Side-chain requirements of a nanobody designed against LINE-1 ORF1 protein

The target, from the LINE-1 retrotransposable element ORF1 protein of Laurasiatheria: MQNTITEIKNSLKAANSRIQQAEERISGAEDRLEEITNVEQKREKRLKRNEESLRELWDNVKRTNIHITGVPEGEEKEKETEKIFQEIIAENFPHMGKESLTQIQEAQRVSHKINPRRNTPRHIVIKLTKTKDKEKILKAAREEKQITYKGTPIRLLADFSAETLQARRKWHDILNVMKGKNLQPRLLDPARLSFRFEGEIKTFTDKQKLREFSNTKPTLKQILKELL

The starting nanobody (VHH): QVQLVESGGGLVQAGGSLRLSCAASGFTISTLTIWWYRQAPGKEREWVAAIRSRDGRTWYADSVKGRFTISRDNAKNTVYLQMNSLKPEDTAVYYCNVAIREDDYYSESYWGQGTQVTVSA

Predicted starting complex, target first:
Amino acid sequence: MQNTITEIKNSLKAANSRIQQAEERISGAEDRLEEITNVEQKREKRLKRNEESLRELWDNVKRTNIHITGVPEGEEKEKETEKIFQEIIAENFPHMGKESLTQIQEAQRVSHKINPRRNTPRHIVIKLTKTKDKEKILKAAREEKQITYKGTPIRLLADFSAETLQARRKWHDILNVMKGKNLQPRLLDPARLSFRFEGEIKTFTDKQKLREFSNTKPTLKQILKELL
Amino acid sequence: QVQLVESGGGLVQAGGSLRLSCAASGFTISTLTIWWYRQAPGKEREWVAAIRSRDGRTWYADSVKGRFTISRDNAKNTVYLQMNSLKPEDTAVYYCNVAIREDDYYSESYWGQGTQVTVSA
């Protein structure tokens, strides 16, 4: 009986030692996991910063460009693409034209090949010499609400980078829901959501920050719960 | 609530005339451009005419130029399409349309339910 008690005590002592060693190894693994997590968070922040900088660079390169959609293929066969742009300005903004001659650096279709699988005309890109001229034209286009060429609808758009366009498109479903709830949303340059909430104008650059804000506001959380 | 309602369609013999109406509600046409489109059976919808109500300027597709006249009555909030010298090729459902730009990338487009025009030989 005494030998059996001693064997049990020794086995228990060995088991406790192994448990303590296991706990130390678990603690060491938890420390390494925390370090890896911290490194990954720093890397992710730097990647996001670099993506923002690249987006800003591309938007600056395209800063004076106007993108025109909806002009039928073949219009440039009888006249230069520059002439088409001047006709659009004269049709839609007659008070702008004669006093302020807009200087065009380049005017062309987006690509030289027609893609037969696409059922819409290729876009026209107009590169202006001055950013002020682009901003004046795009402001006038927003105030008119409707822009036409030979009576058919066209659009005049800023020529944003692909990354900026993608960021703007990510807000579209939220914009639609907020319009339906009378929050008066707007999409600001480059890709910022703005809306009126509780008498103040709120602006957000990404969906995560909007989600964090909405979590503190029960009515807004209810409105947006399917989208965030 | 934006709404467009077409009326005035019917059956007519070639060489005849019809007058279509597009009554607008929920918005005022006086500062907007209103479009007429048509869609023949088995064909894509095609543009016919436009009027910019603010100054009355009009545009026409080549296929209808000289035969169709678009007009508006801002007091009645209504756009008209006078169709003369009708041909069997003009047989289609005629739609009026308004498209309003909301922002740089988004527009609302509103269509009527259409009115049938049939031109017999």

Both chains are numbered sequentially, without an antibody numbering scheme. The site comprises target loop residues between K145 and P153, strand residues R155 and L157, and helical residues including E91, R142, E144, R168 and H172. The nanobody's CDR1 lies against the loop, CDR2 meets the glutamates, and CDR3 crosses a largely basic surface. All structures and outcomes are computational predictions without experimental confirmation. Each mutant is compared with its parent, the best design up to that point.

1. R54N replaces a CDR2 arginine that forms a salt bridge with target E144. The mutation appears highly detrimental to predicted binding. The mutant cannot be placed reliably on the target, plausibly because asparagine has neither the charge nor the reach to maintain the bridge.

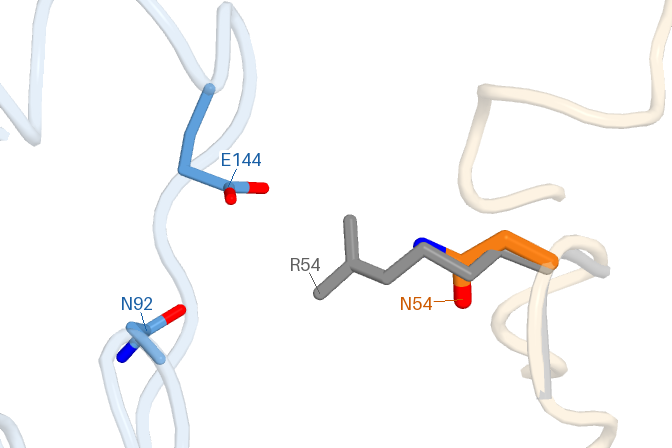
R54N overlaid on the parent's pose near target N92 and E144, with the old side chain gray, the new one orange and target residues blue. Here and below, any dashes link polar atoms that lie close in one sampled model; the text follows the consensus of the predictions, so the two can differ.

2. D104T removes a CDR3 carboxylate that pairs with target R142 and R168. The computed verdict is neutral, and the parent is retained. Threonine rests against target L157, while binder R101 loses its backbone hydrogen bond with target K145. The new packing may offset the lost polar interactions.

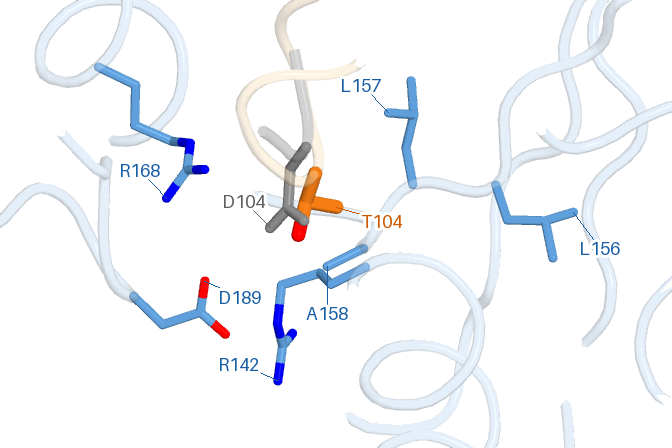
D104T among target R142, L157 and R168.

3. D104Y exchanges the same arginine-bound aspartate for an aromatic residue. Relative to the parent, the predicted outcome is a loss. No dependable pose emerges. Since threonine also removes the charge and is tolerated, the bulk of tyrosine is the likelier cause.

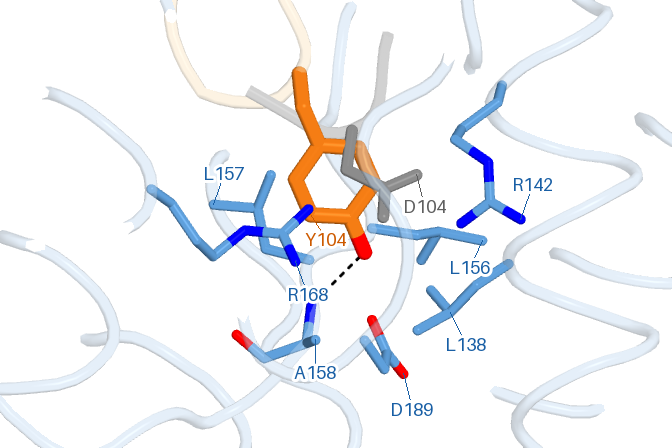
D104Y with target L138, R142, L157 and R168.

4. R54Y puts tyrosine in place of the arginine paired with target E144. In the prediction, it appears severely detrimental. The binding geometry becomes uncertain. A large neutral residue fares as poorly as a small one, suggesting that this position depends on positive charge.

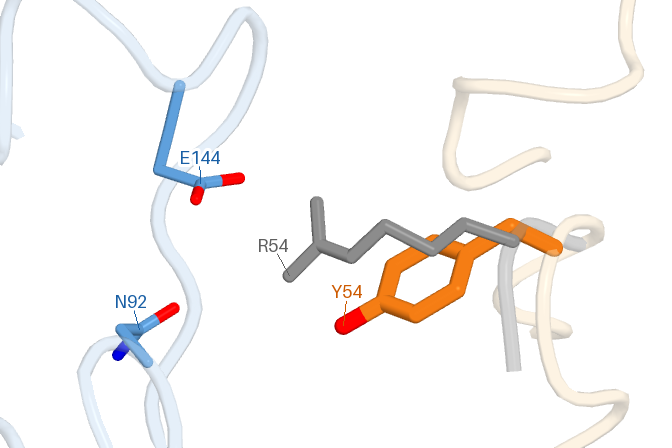
R54Y beside target N92 and E144.

5. A50L enlarges a CDR2 alanine that only grazes target G151. The modelled verdict is a large loss. The complex has no well-defined arrangement, perhaps because the space beside the target loop admits a methyl group but not a leucine.

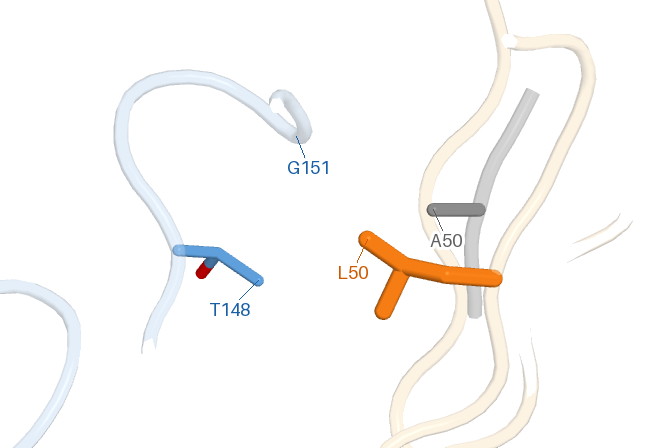
A50L near target T148 and G151.

6. R52H alters the CDR2 arginine that hydrogen-bonds to the backbone of target E91. Against the parent, the expected binding outcome is a heavy loss. No trustworthy pose is found. Histidine, shorter and mostly uncharged, probably cannot reach the same backbone carbonyl.

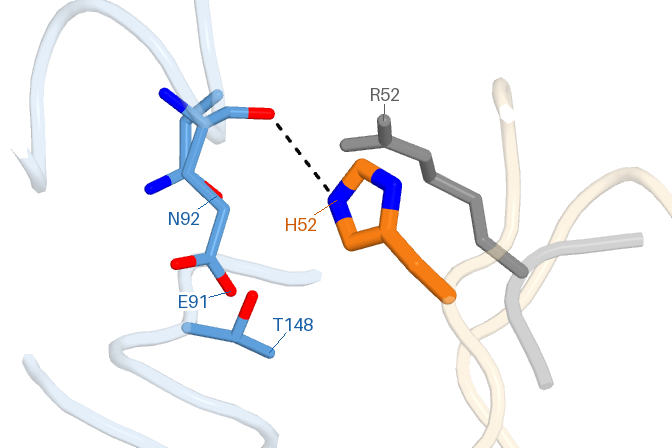
R52H with target E91, N92 and T148.

7. L32F introduces an aromatic ring where a CDR1 leucine lies against target Q146. It appears inconsequential for predicted binding and is not carried forward. Phenylalanine touches target K145 as well as Q146. Elsewhere, contacts come and go: binder Y37 meets target P153, for example, while binder W59 leaves target E91. These changes may cancel.

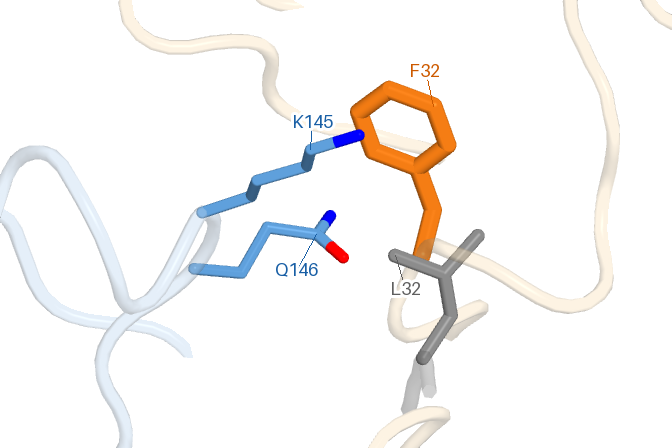
L32F beside target K145 and Q146.

8. A99V adds branching to a CDR3 alanine whose backbone hydrogen-bonds to target Q146. The computed verdict is a substantial loss. The mutant's placement is unresolved. A main-chain bond requires close approach, which valine may obstruct either directly or by distorting the base of CDR3.

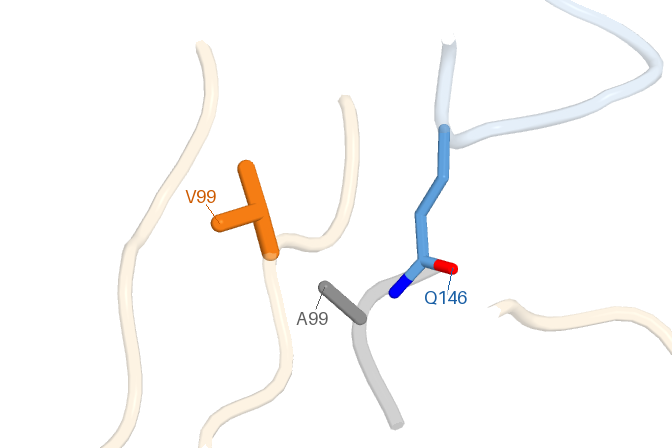
A99V next to target Q146.

9. T33I changes a CDR1 threonine that also bonds to target Q146 through its backbone. The predicted outcome is a gain, and this mutant becomes the parent. Isoleucine keeps the bond and adds packing against Q146, while binder D104 gains a backbone hydrogen bond to target R155. The larger nonpolar side chain probably covers the glutamine more fully while preserving threonine's β-branching.

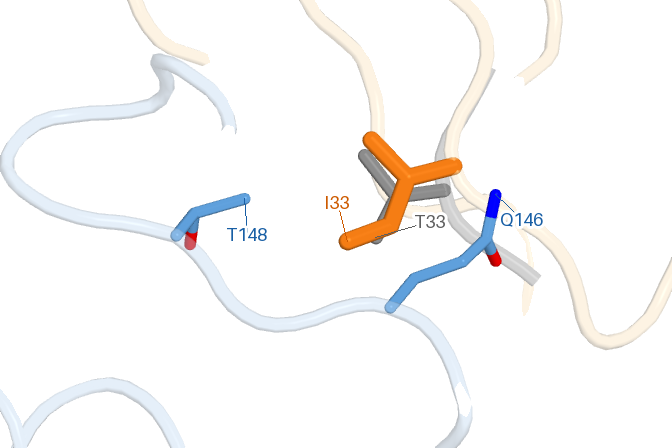
T33I with target Q146 and T148.

10. Y105R replaces a CDR3 tyrosine that, in the new parent, contacts target L157, F160, L165 and R168 and hydrogen-bonds to the backbone of target A158. It appears to make little difference to modelled binding, so the parent stands. Arginine finds no consistent partner, and binder E102 and Y106 lose contacts with target K179 and H172, respectively. The contacts do not explain this tolerance.

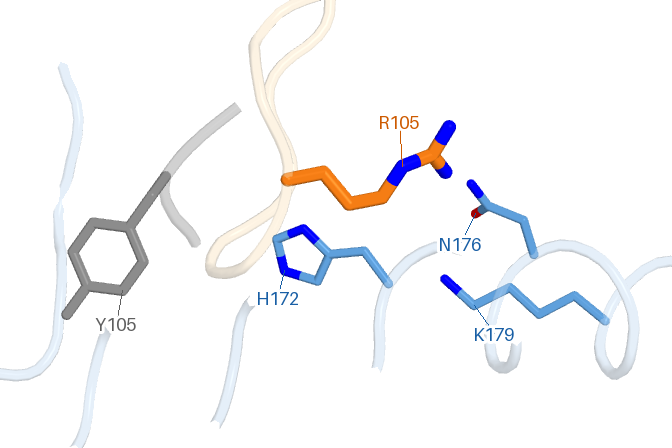
Y105R near target H172, N176 and K179, with the parent superimposed on the mutant's pose.

11. I33V shortens the isoleucine that lies against target Q146 and bonds to it through the backbone. The predicted verdict is a large loss. Valine retains both interactions and also touches target T148, while binder D104 gains packing with target R142 but loses its bridge to target R168. Isoleucine's extra carbon may matter, as the comparison with threonine also suggests, but the contacts hardly account for so large an effect.

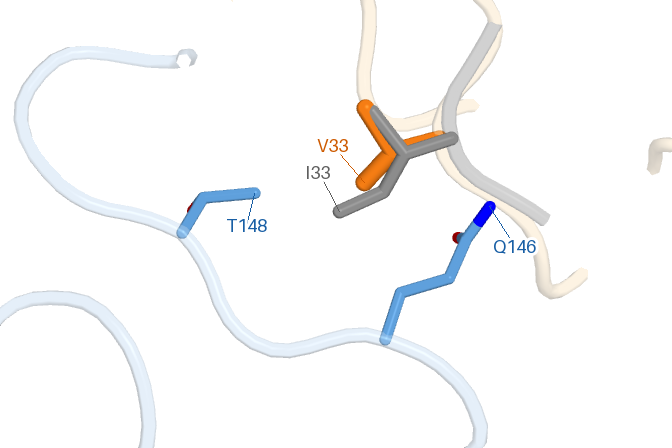
I33V beside target Q146 and T148.

12. R52V substitutes a small hydrophobic residue for the arginine bonded to the target E91 backbone. Compared with the parent, the computed outcome is a severe loss. The pose is again indeterminate. Together with R52H, this points to a need for a long hydrogen-bond donor.

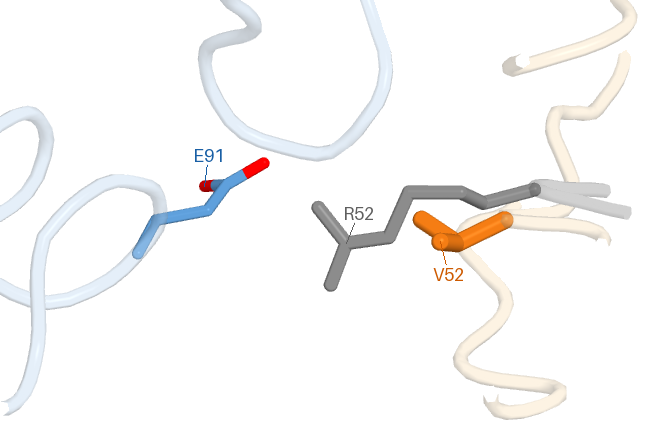
R52V next to target E91.

13. L32Y places tyrosine at the leucine adjoining target Q146. It appears strongly detrimental to predicted binding. Tyrosine still touches Q146, but binder R52 and W59 lose their contacts with target E91, and binder R101 loses its backbone bond with target K145. New CDR3 contacts, including a bridge from D103 to target R168, evidently do not compensate. The hydroxyl may shift the binder, although the tolerated phenylalanine was tested before T33I, so the comparison is imperfect.

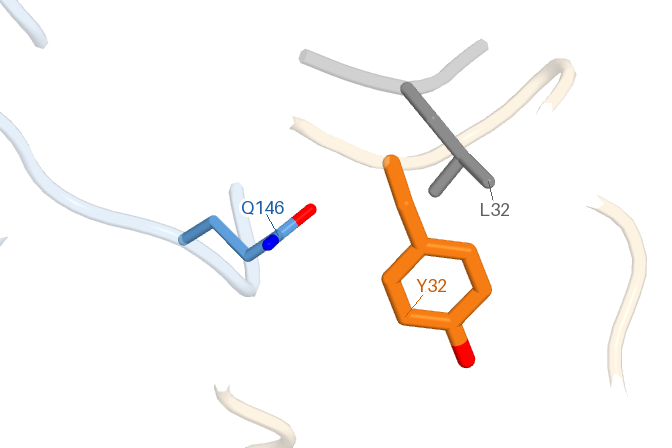
L32Y alongside target Q146.

14. Y105K puts lysine in place of the tyrosine lying among target L157, A158, F160, L165 and R168. The modelled verdict is neutral, leaving the parent unchanged. Lysine contacts target H172 and R169, despite sharing the latter's charge, and binder D104 loses its bridge to target R142. With arginine also tolerated, the tyrosine's packing seems dispensable.

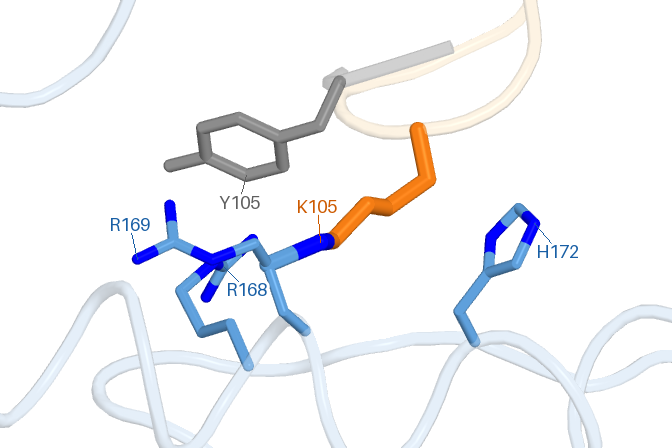
Y105K near target R168, R169 and H172, with the parent overlaid on the mutant's pose.

15. R101Y replaces a CDR3 arginine that lies against target R142 and K145 and hydrogen-bonds to the backbones of target K145 and L156. The expected binding outcome is a gain, and the mutation is kept. Tyrosine preserves the main-chain bond with K145 and leans on target R155. Binder E102 and D103 form salt bridges with target K145 and R142, respectively, while binder D104 gives up its bonds to target R142 and R155. Removing a positive charge from this basic patch probably eases repulsion and lets the neighbouring acids engage.

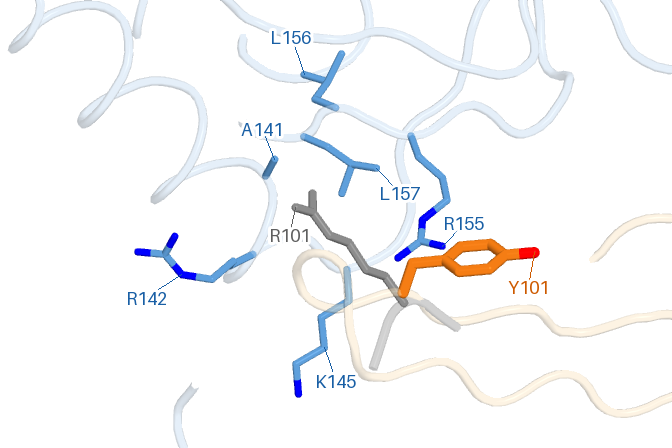
R101Y among target R142, K145, R155 and L156.

The best design overall is T33I+R101Y, predicted to be far better than the starting nanobody, with an interface modelled at moderate confidence. Its sequence is: QVQLVESGGGLVQAGGSLRLSCAASGFTISTLIIWWYRQAPGKEREWVAAIRSRDGRTWYADSVKGRFTISRDNAKNTVYLQMNSLKPEDTAVYYCNVAIYEDDYYSESYWGQGTQVTVSA

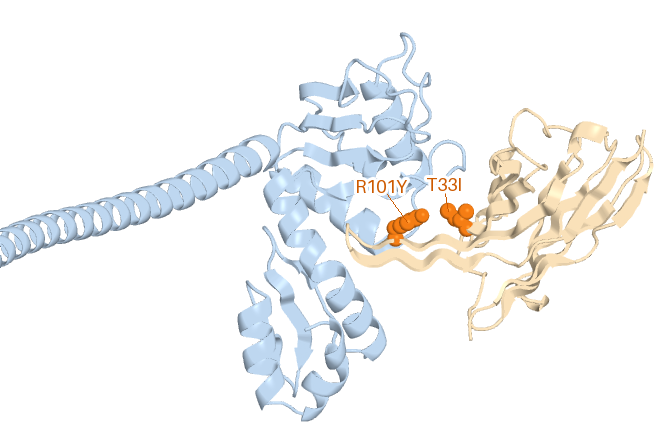
The whole final complex, with the target pale blue, the binder pale orange and the side chains of binder I33 and Y101 as orange spheres.

The predictions favour a binder that holds target K145 and Q146 through backbone hydrogen bonds from positions 33, 99 and 101. Isoleucine is preferred to threonine or valine at 33, and alanine to the larger residues tried at 50 and 99. Position 32 accepts leucine or, in the starting design, phenylalanine, whereas tyrosine is best avoided. In CDR2, R52 and R54 should remain long, cationic partners for the target's E91 backbone and E144 carboxylate. Binder W35, W47 and W59 cover the target loop, although no mutant tests them.

Against the basic surface, the predictions favour tyrosine over arginine at binder position 101, followed by acidic residues that pair with target lysines and arginines. Position 104 can trade its charge for threonine but does worse with a bulky tyrosine, while position 105 tolerates arginine and lysine without benefiting from either.